# Nanobody changes against a blue copper protein

The target was a blue (type 1) copper domain-containing protein from Pseudomonadota.

Target sequence: MKTIKSLLLVLGLSPMLVWAAGSMEGHASPASASKSAAGQPGKPAKVSRTVNVTMSDTMRFAPDSIQVKRGETVRFVVRNVGKVEHEMVIGTAAELKEHAQMMRSMPDAKHPTPNQITLAPGKQGTLVWQFDGPGTVEFACLVPGHFEAGMVGKVAVK

Starting nanobody, numbered sequentially along the chain: QVQLVESGGGLVQPGGRLRLSCAASGFGFRPIAMQWYRQSPGTERELVAAINLVTGDTDYGDSVKGRFTISRDNAKTTVYLEMNSLKPEDTATYYCSAGVRGRKYWGRGTQVTVSS

All structures and binding effects described here were computed, not measured.

## Round 1: V100->T / R101->E

In the binder's CDR3, V100 grazed target E148, while R101 formed a backbone-to-backbone hydrogen bond with it. The pair of changes was predicted to improve binding and became the working design. Both contacts persisted, as a backbone bond can despite a charge reversal, and binder D57 gained a salt bridge to target K83. The contacts did not reveal which change helped.

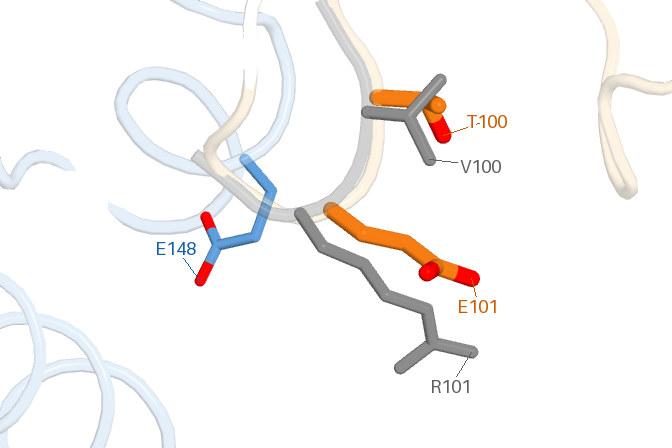
V100->T / R101->E near target E148, with old side chains gray, new ones orange and target residues blue. Here and below, any dashes link polar atoms that lie close in one sampled model; the text follows the consensus of the predictions, so the two can differ.

## Round 2: A33->E / D57->S

A33 in CDR1 rested against target T58 and M59. Binder D57, in CDR2, paired with target K83 but lay near the like-charged target D57. These changes were predicted to impair binding severely, leaving no reliable pose. Burying glutamate beside methionine may have been costly, as may losing the salt bridge.

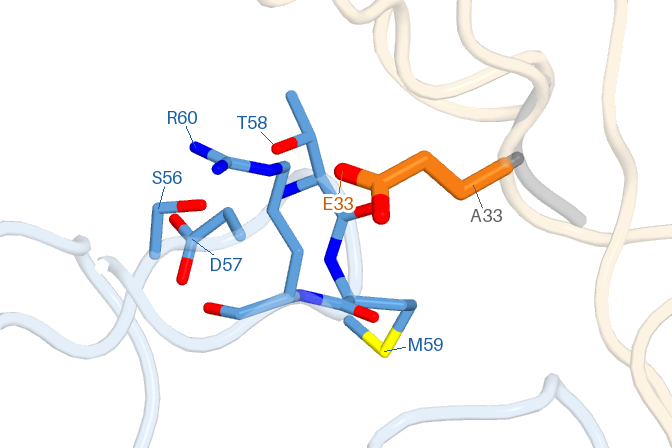
A33->E laid onto the earlier pose, beside target T58 and M59.

## Round 3: G102->F

G102 in CDR3 hydrogen-bonded to target E148, backbone to backbone. Phenylalanine was predicted to impair binding greatly, and the placement became uncertain. The loop may have needed glycine's small size or backbone flexibility.

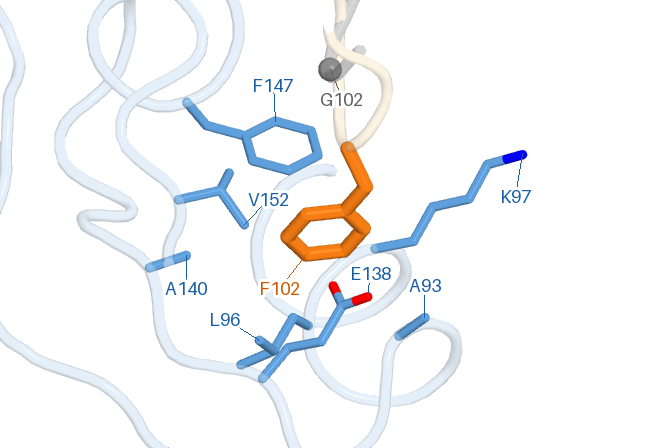
G102->F with target residues including L96, F147 and V152.

## Round 4: Q35->E / N52->R

Q35 in CDR1 brushed target T58 and R60, and N52 in CDR2 hydrogen-bonded to the backbone of target D57. Predicted binding was sharply impaired, with no dependable pose. Either new charge might have been hard to accommodate in place of a neutral amide.

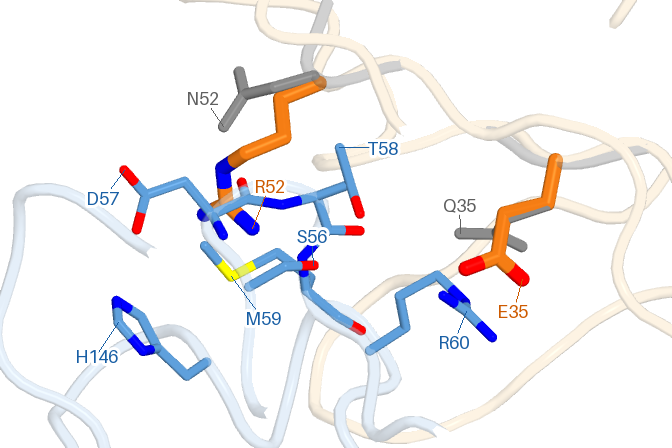
Q35->E / N52->R laid onto the earlier pose, near target D57, T58 and R60.

## Round 5: D57->E / R103->G / K104->R

Binder D57 still paired with target K83. In CDR3, R103 had no steady contact, and K104 formed a salt bridge with target D64. Together, the changes were predicted to impair binding.

Both salt bridges disappeared. E57 leaned on target T58, still near target D57, while binder R104 met target G150 and G103 skimmed target E148. Hydrogen bonds from binder D59 to target S56 and T58, and from G102 to target E148, also went. Preserving charge apparently did not preserve the geometry.

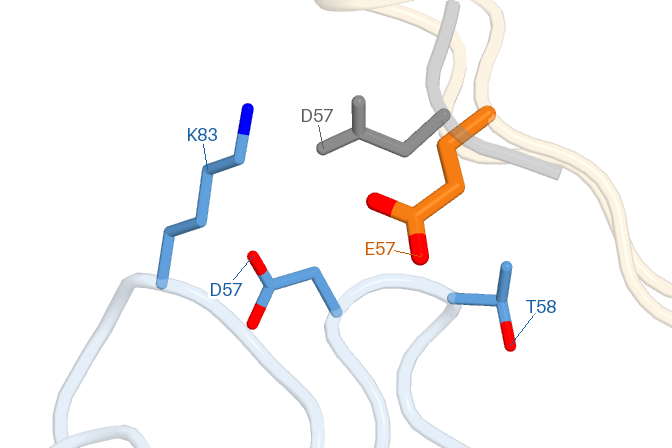
D57->E beside target D57, T58 and K83.

## Round 6: I51->L / E101->N / K104->L

I51 in CDR2 lightly touched target T58, E101 bonded to the backbone of target E148, and K104 paired with target D64. A large impairment of binding was predicted, and no convincing pose emerged. Leucine could not keep lysine's salt bridge, though the other changes may have contributed.

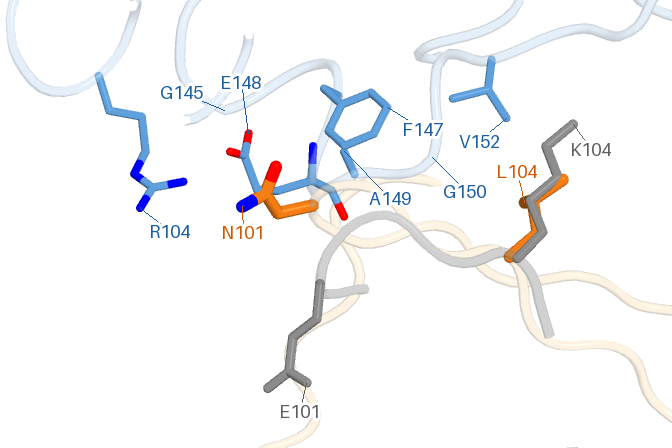
E101->N / K104->L laid onto the earlier pose, near target E148, A149 and G150.

## Round 7: A33->V / N52->I / G99->A

A33 lay against target T58 and M59, and N52 bonded to the backbone of target D57. G99 in CDR3 grazed target E148, A149 and G150. This combination was predicted to improve binding and became the working design.

The pose shifted. V33 now packed against target M59 and A149, I52 against M59 and V84, and A99 against E148 and A149. Binder I32 moved from target A149 to P144 and G145, and Q35 gained a hydrogen bond to the backbone of target T58. Binder Y37 lost its bond to target D64, and the two D57 residues no longer crowded each other. Modest nonpolar additions probably filled the space around target M59 and A149 better, although no change was tested alone.

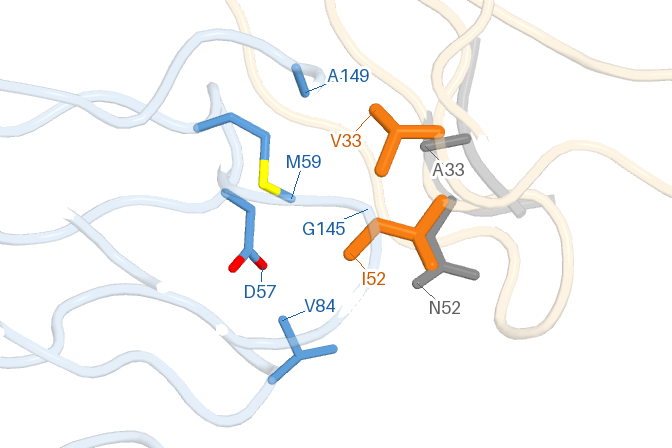
A33->V / N52->I near target M59, V84 and A149, with the old binder laid onto the new pose.

## Round 8: D57->I

In the shifted pose, binder D57 packed against target K83. Isoleucine was predicted to improve binding, and it joined the working design. I57 kept that contact and added packing against target D57. An uncharged side chain likely suited this spot because it could cover lysine's hydrocarbon stem without repelling the aspartate.

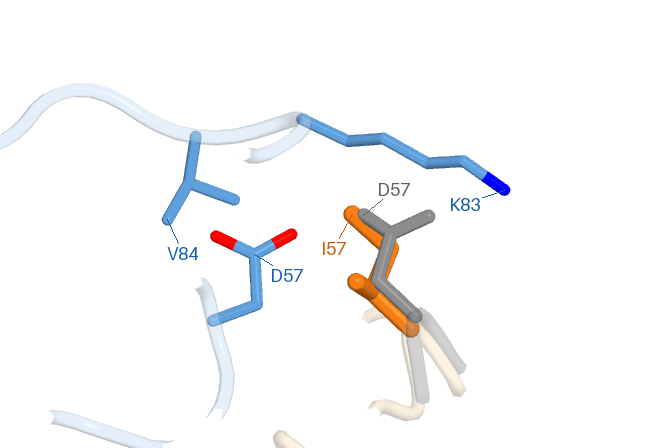
D57->I beside target D57, K83 and V84.

## Round 9: T100->V / G102->P

T100 lightly touched target G145 and E148, and G102 made a backbone hydrogen bond to E148. The prediction was for impaired binding.

V100 had no steady contact, and P102, lacking a backbone NH, only grazed target R104 and E148. Binder E101 gained a bond to the backbone of target G145 but approached the like-charged E148, while binder D59 neared target D57. A reshaped loop and these repulsions may explain the loss.

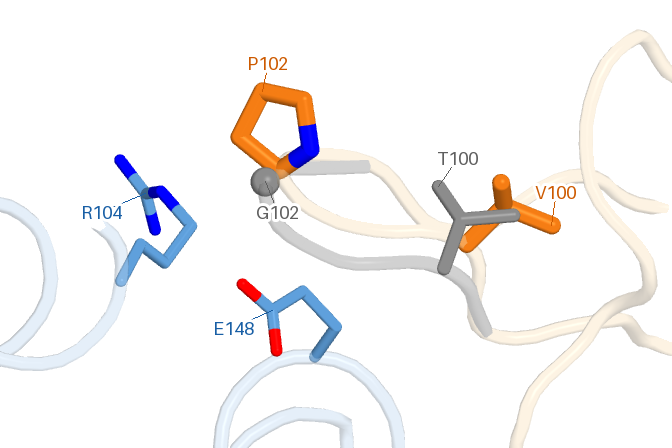
T100->V / G102->P near target R104 and E148.

## Round 10: D59->L / T100->V / G102->M

D59 in CDR2 bonded to the backbone of target D57 and packed against D57 and T58. T100 brushed target G145 and E148, and G102 bonded to E148. Replacing all three was predicted to impair binding heavily, with no credible pose. Leucine's lack of side-chain hydrogen bonding and the bulk at binder position 102 were both plausible causes.

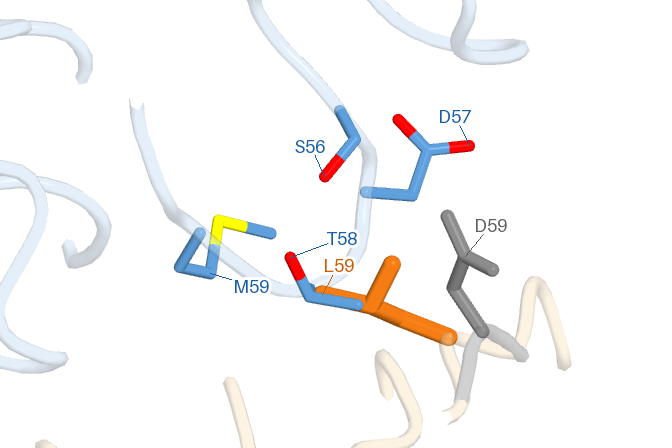
D59->L laid onto the earlier pose, beside target D57 and T58.

## Round 11: I32->M / K104->W

I32 in CDR1 covered target P144 and G145. Binder K104, now near the like-charged target R60, lay along E148 and bonded to the backbone of A149. Binding was predicted to be strongly impaired, and the pose was unresolved. Tryptophan would remove the repulsion, but its ring may not have fitted lysine's space. Methionine's share was unclear.

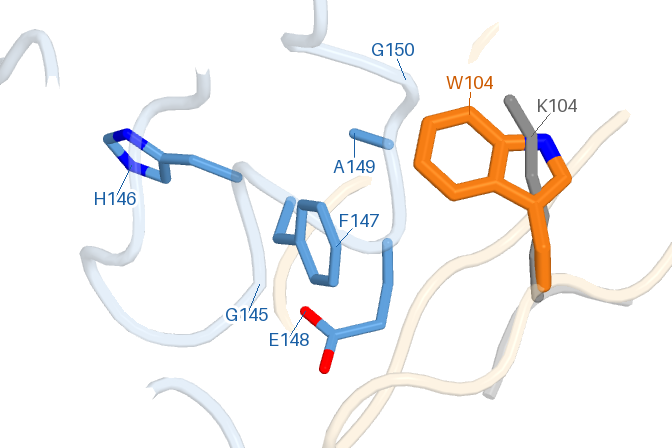
K104->W laid onto the earlier pose, beside target E148, A149 and G150.

## Round 12: R103->G

Binder R103 made only glancing contact with target E148. Glycine left predicted binding essentially unchanged, and the working design kept arginine. G103 still brushed E148, while G102 lost its hydrogen bond there. Neither the arginine nor that bond appeared essential.

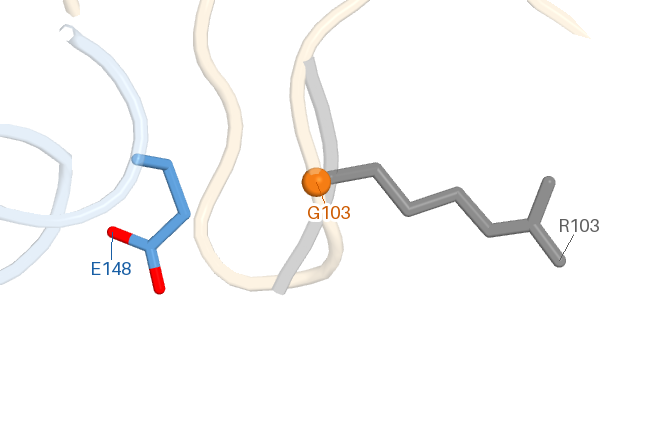
R103->G beside target E148.

## Round 13: Q35->R / G102->V

Q35 now bonded to the backbones of target T58 and A149 and packed against A149, while G102 bonded to target E148. The two changes were predicted to impair binding drastically, yielding no trustworthy pose. Arginine may have been too long for glutamine's place, and valine may have restricted CDR3.

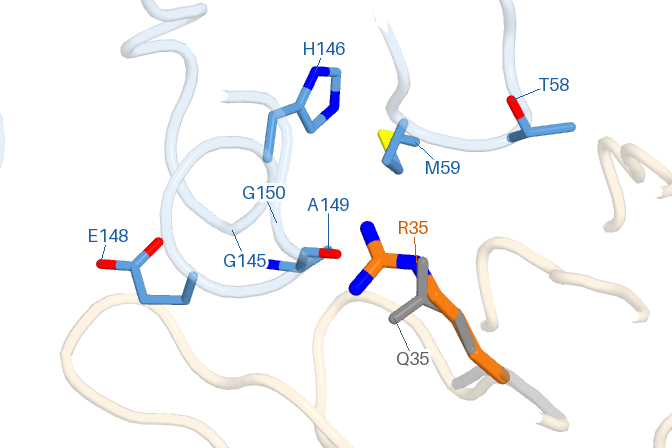
Q35->R laid onto the earlier pose, near target T58 and A149.

## Round 14: Q35->P

Q35 linked two target segments through the backbones of T58 and A149. Proline alone was enough to impair predicted binding severely and leave the pose undetermined. It could make neither side-chain hydrogen bond and might also have distorted the binder's strand.

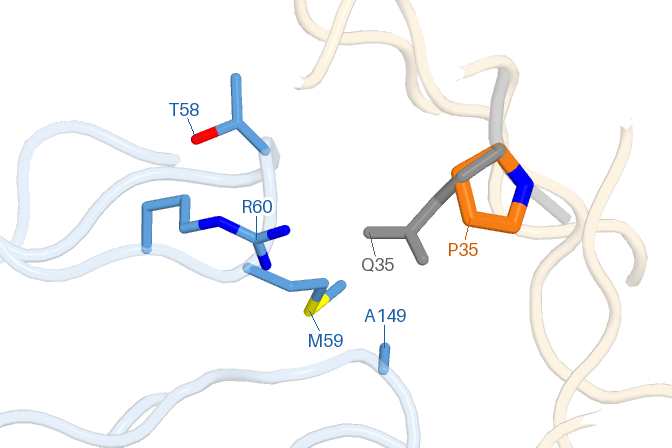
Q35->P laid onto the earlier pose, near target T58 and A149.

## Round 15: A50->M / G102->R

A50 in CDR2 sat against target T58, and G102 bonded to target E148. The longer side chains were predicted to impair binding greatly, with no settled pose. Methionine may have crowded T58, though another replacement of G102 could have sufficed.

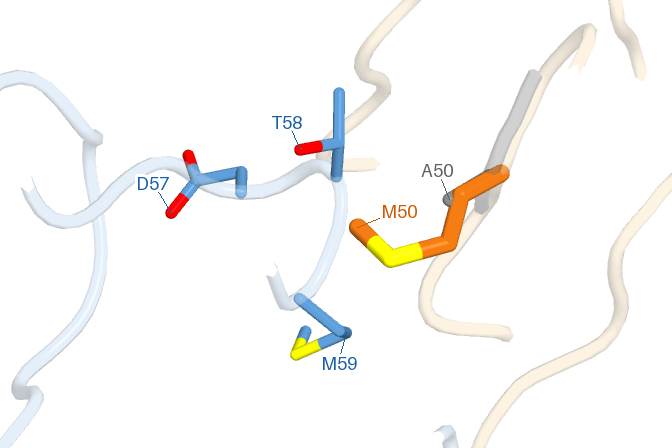
A50->M laid onto the earlier pose, beside target D57, T58 and M59.

## Round 16: V33->A / D59->F / G102->W

V33 packed against target M59 and A149, binder D59 engaged target D57 and T58, and G102 bonded to target E148. Predicted binding was badly impaired, and no reliable pose was found. Reduced packing, a lost hydrogen bond and aromatic bulk could each have contributed.

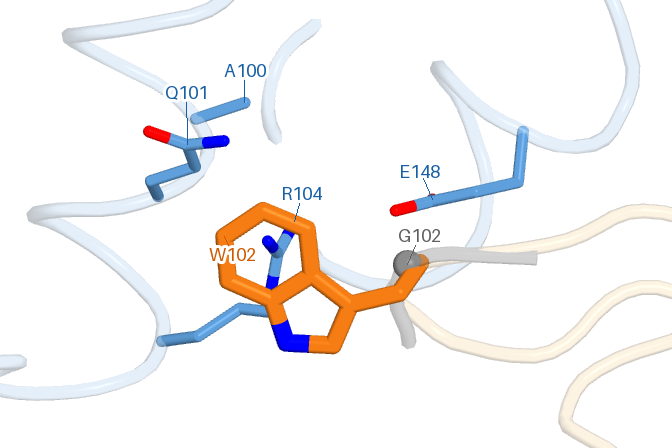
G102->W laid onto the earlier pose, near target R104 and E148.

## The final design

The best design overall came from round 8 and carried A33->V / N52->I / D57->I / G99->A / V100->T / R101->E. It had a confidently modelled interface and was predicted to improve binding greatly over the start.

Final sequence: QVQLVESGGGLVQPGGRLRLSCAASGFGFRPIVMQWYRQSPGTERELVAAIILVTGITDYGDSVKGRFTISRDNAKTTVYLEMNSLKPEDTATYYCSAATEGRKYWGRGTQVTVSS

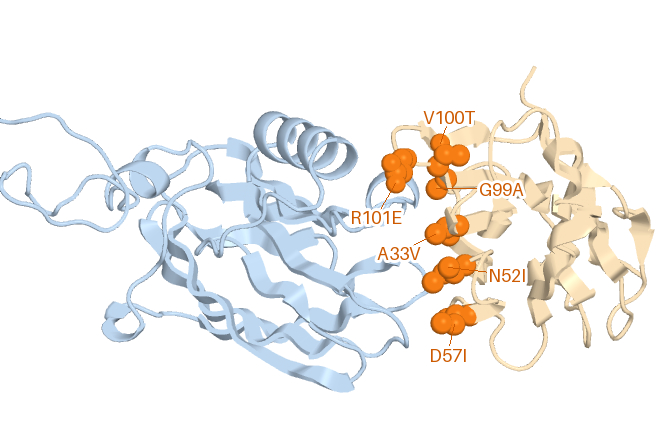
The final complex, with the target pale blue, the binder pale orange and changed side chains as orange spheres.

## What the target wants

The predictions favored compact nonpolar side chains around target M59, V84 and A149, supplied as a group by binder V33, I52 and A99. Isoleucine at binder position 57, against target D57 and K83, was the only gain traced to a single change. Binder I32 covered target P144 and G145, while L47 and A50 lay against target T58.

Polar contacts complemented this packing. Binder Q35 bridged the backbones of target T58 and A149, Y37 bonded to target R60 and A149, and D59 bonded to the backbone of target D57. In CDR3, the favored design paired T100 with E101, which lay against target R104 and P144, and kept K104 along target E148 and A149. Binder position 103 tolerated glycine.

The predictions argued most consistently against replacing binder G102 or Q35, although only G102->F and Q35->P were tested alone. On the weaker evidence of combined changes, they also disfavored charge at binder positions 33 and 52, bulk at 50, and large hydrophobic side chains at 59 and 104.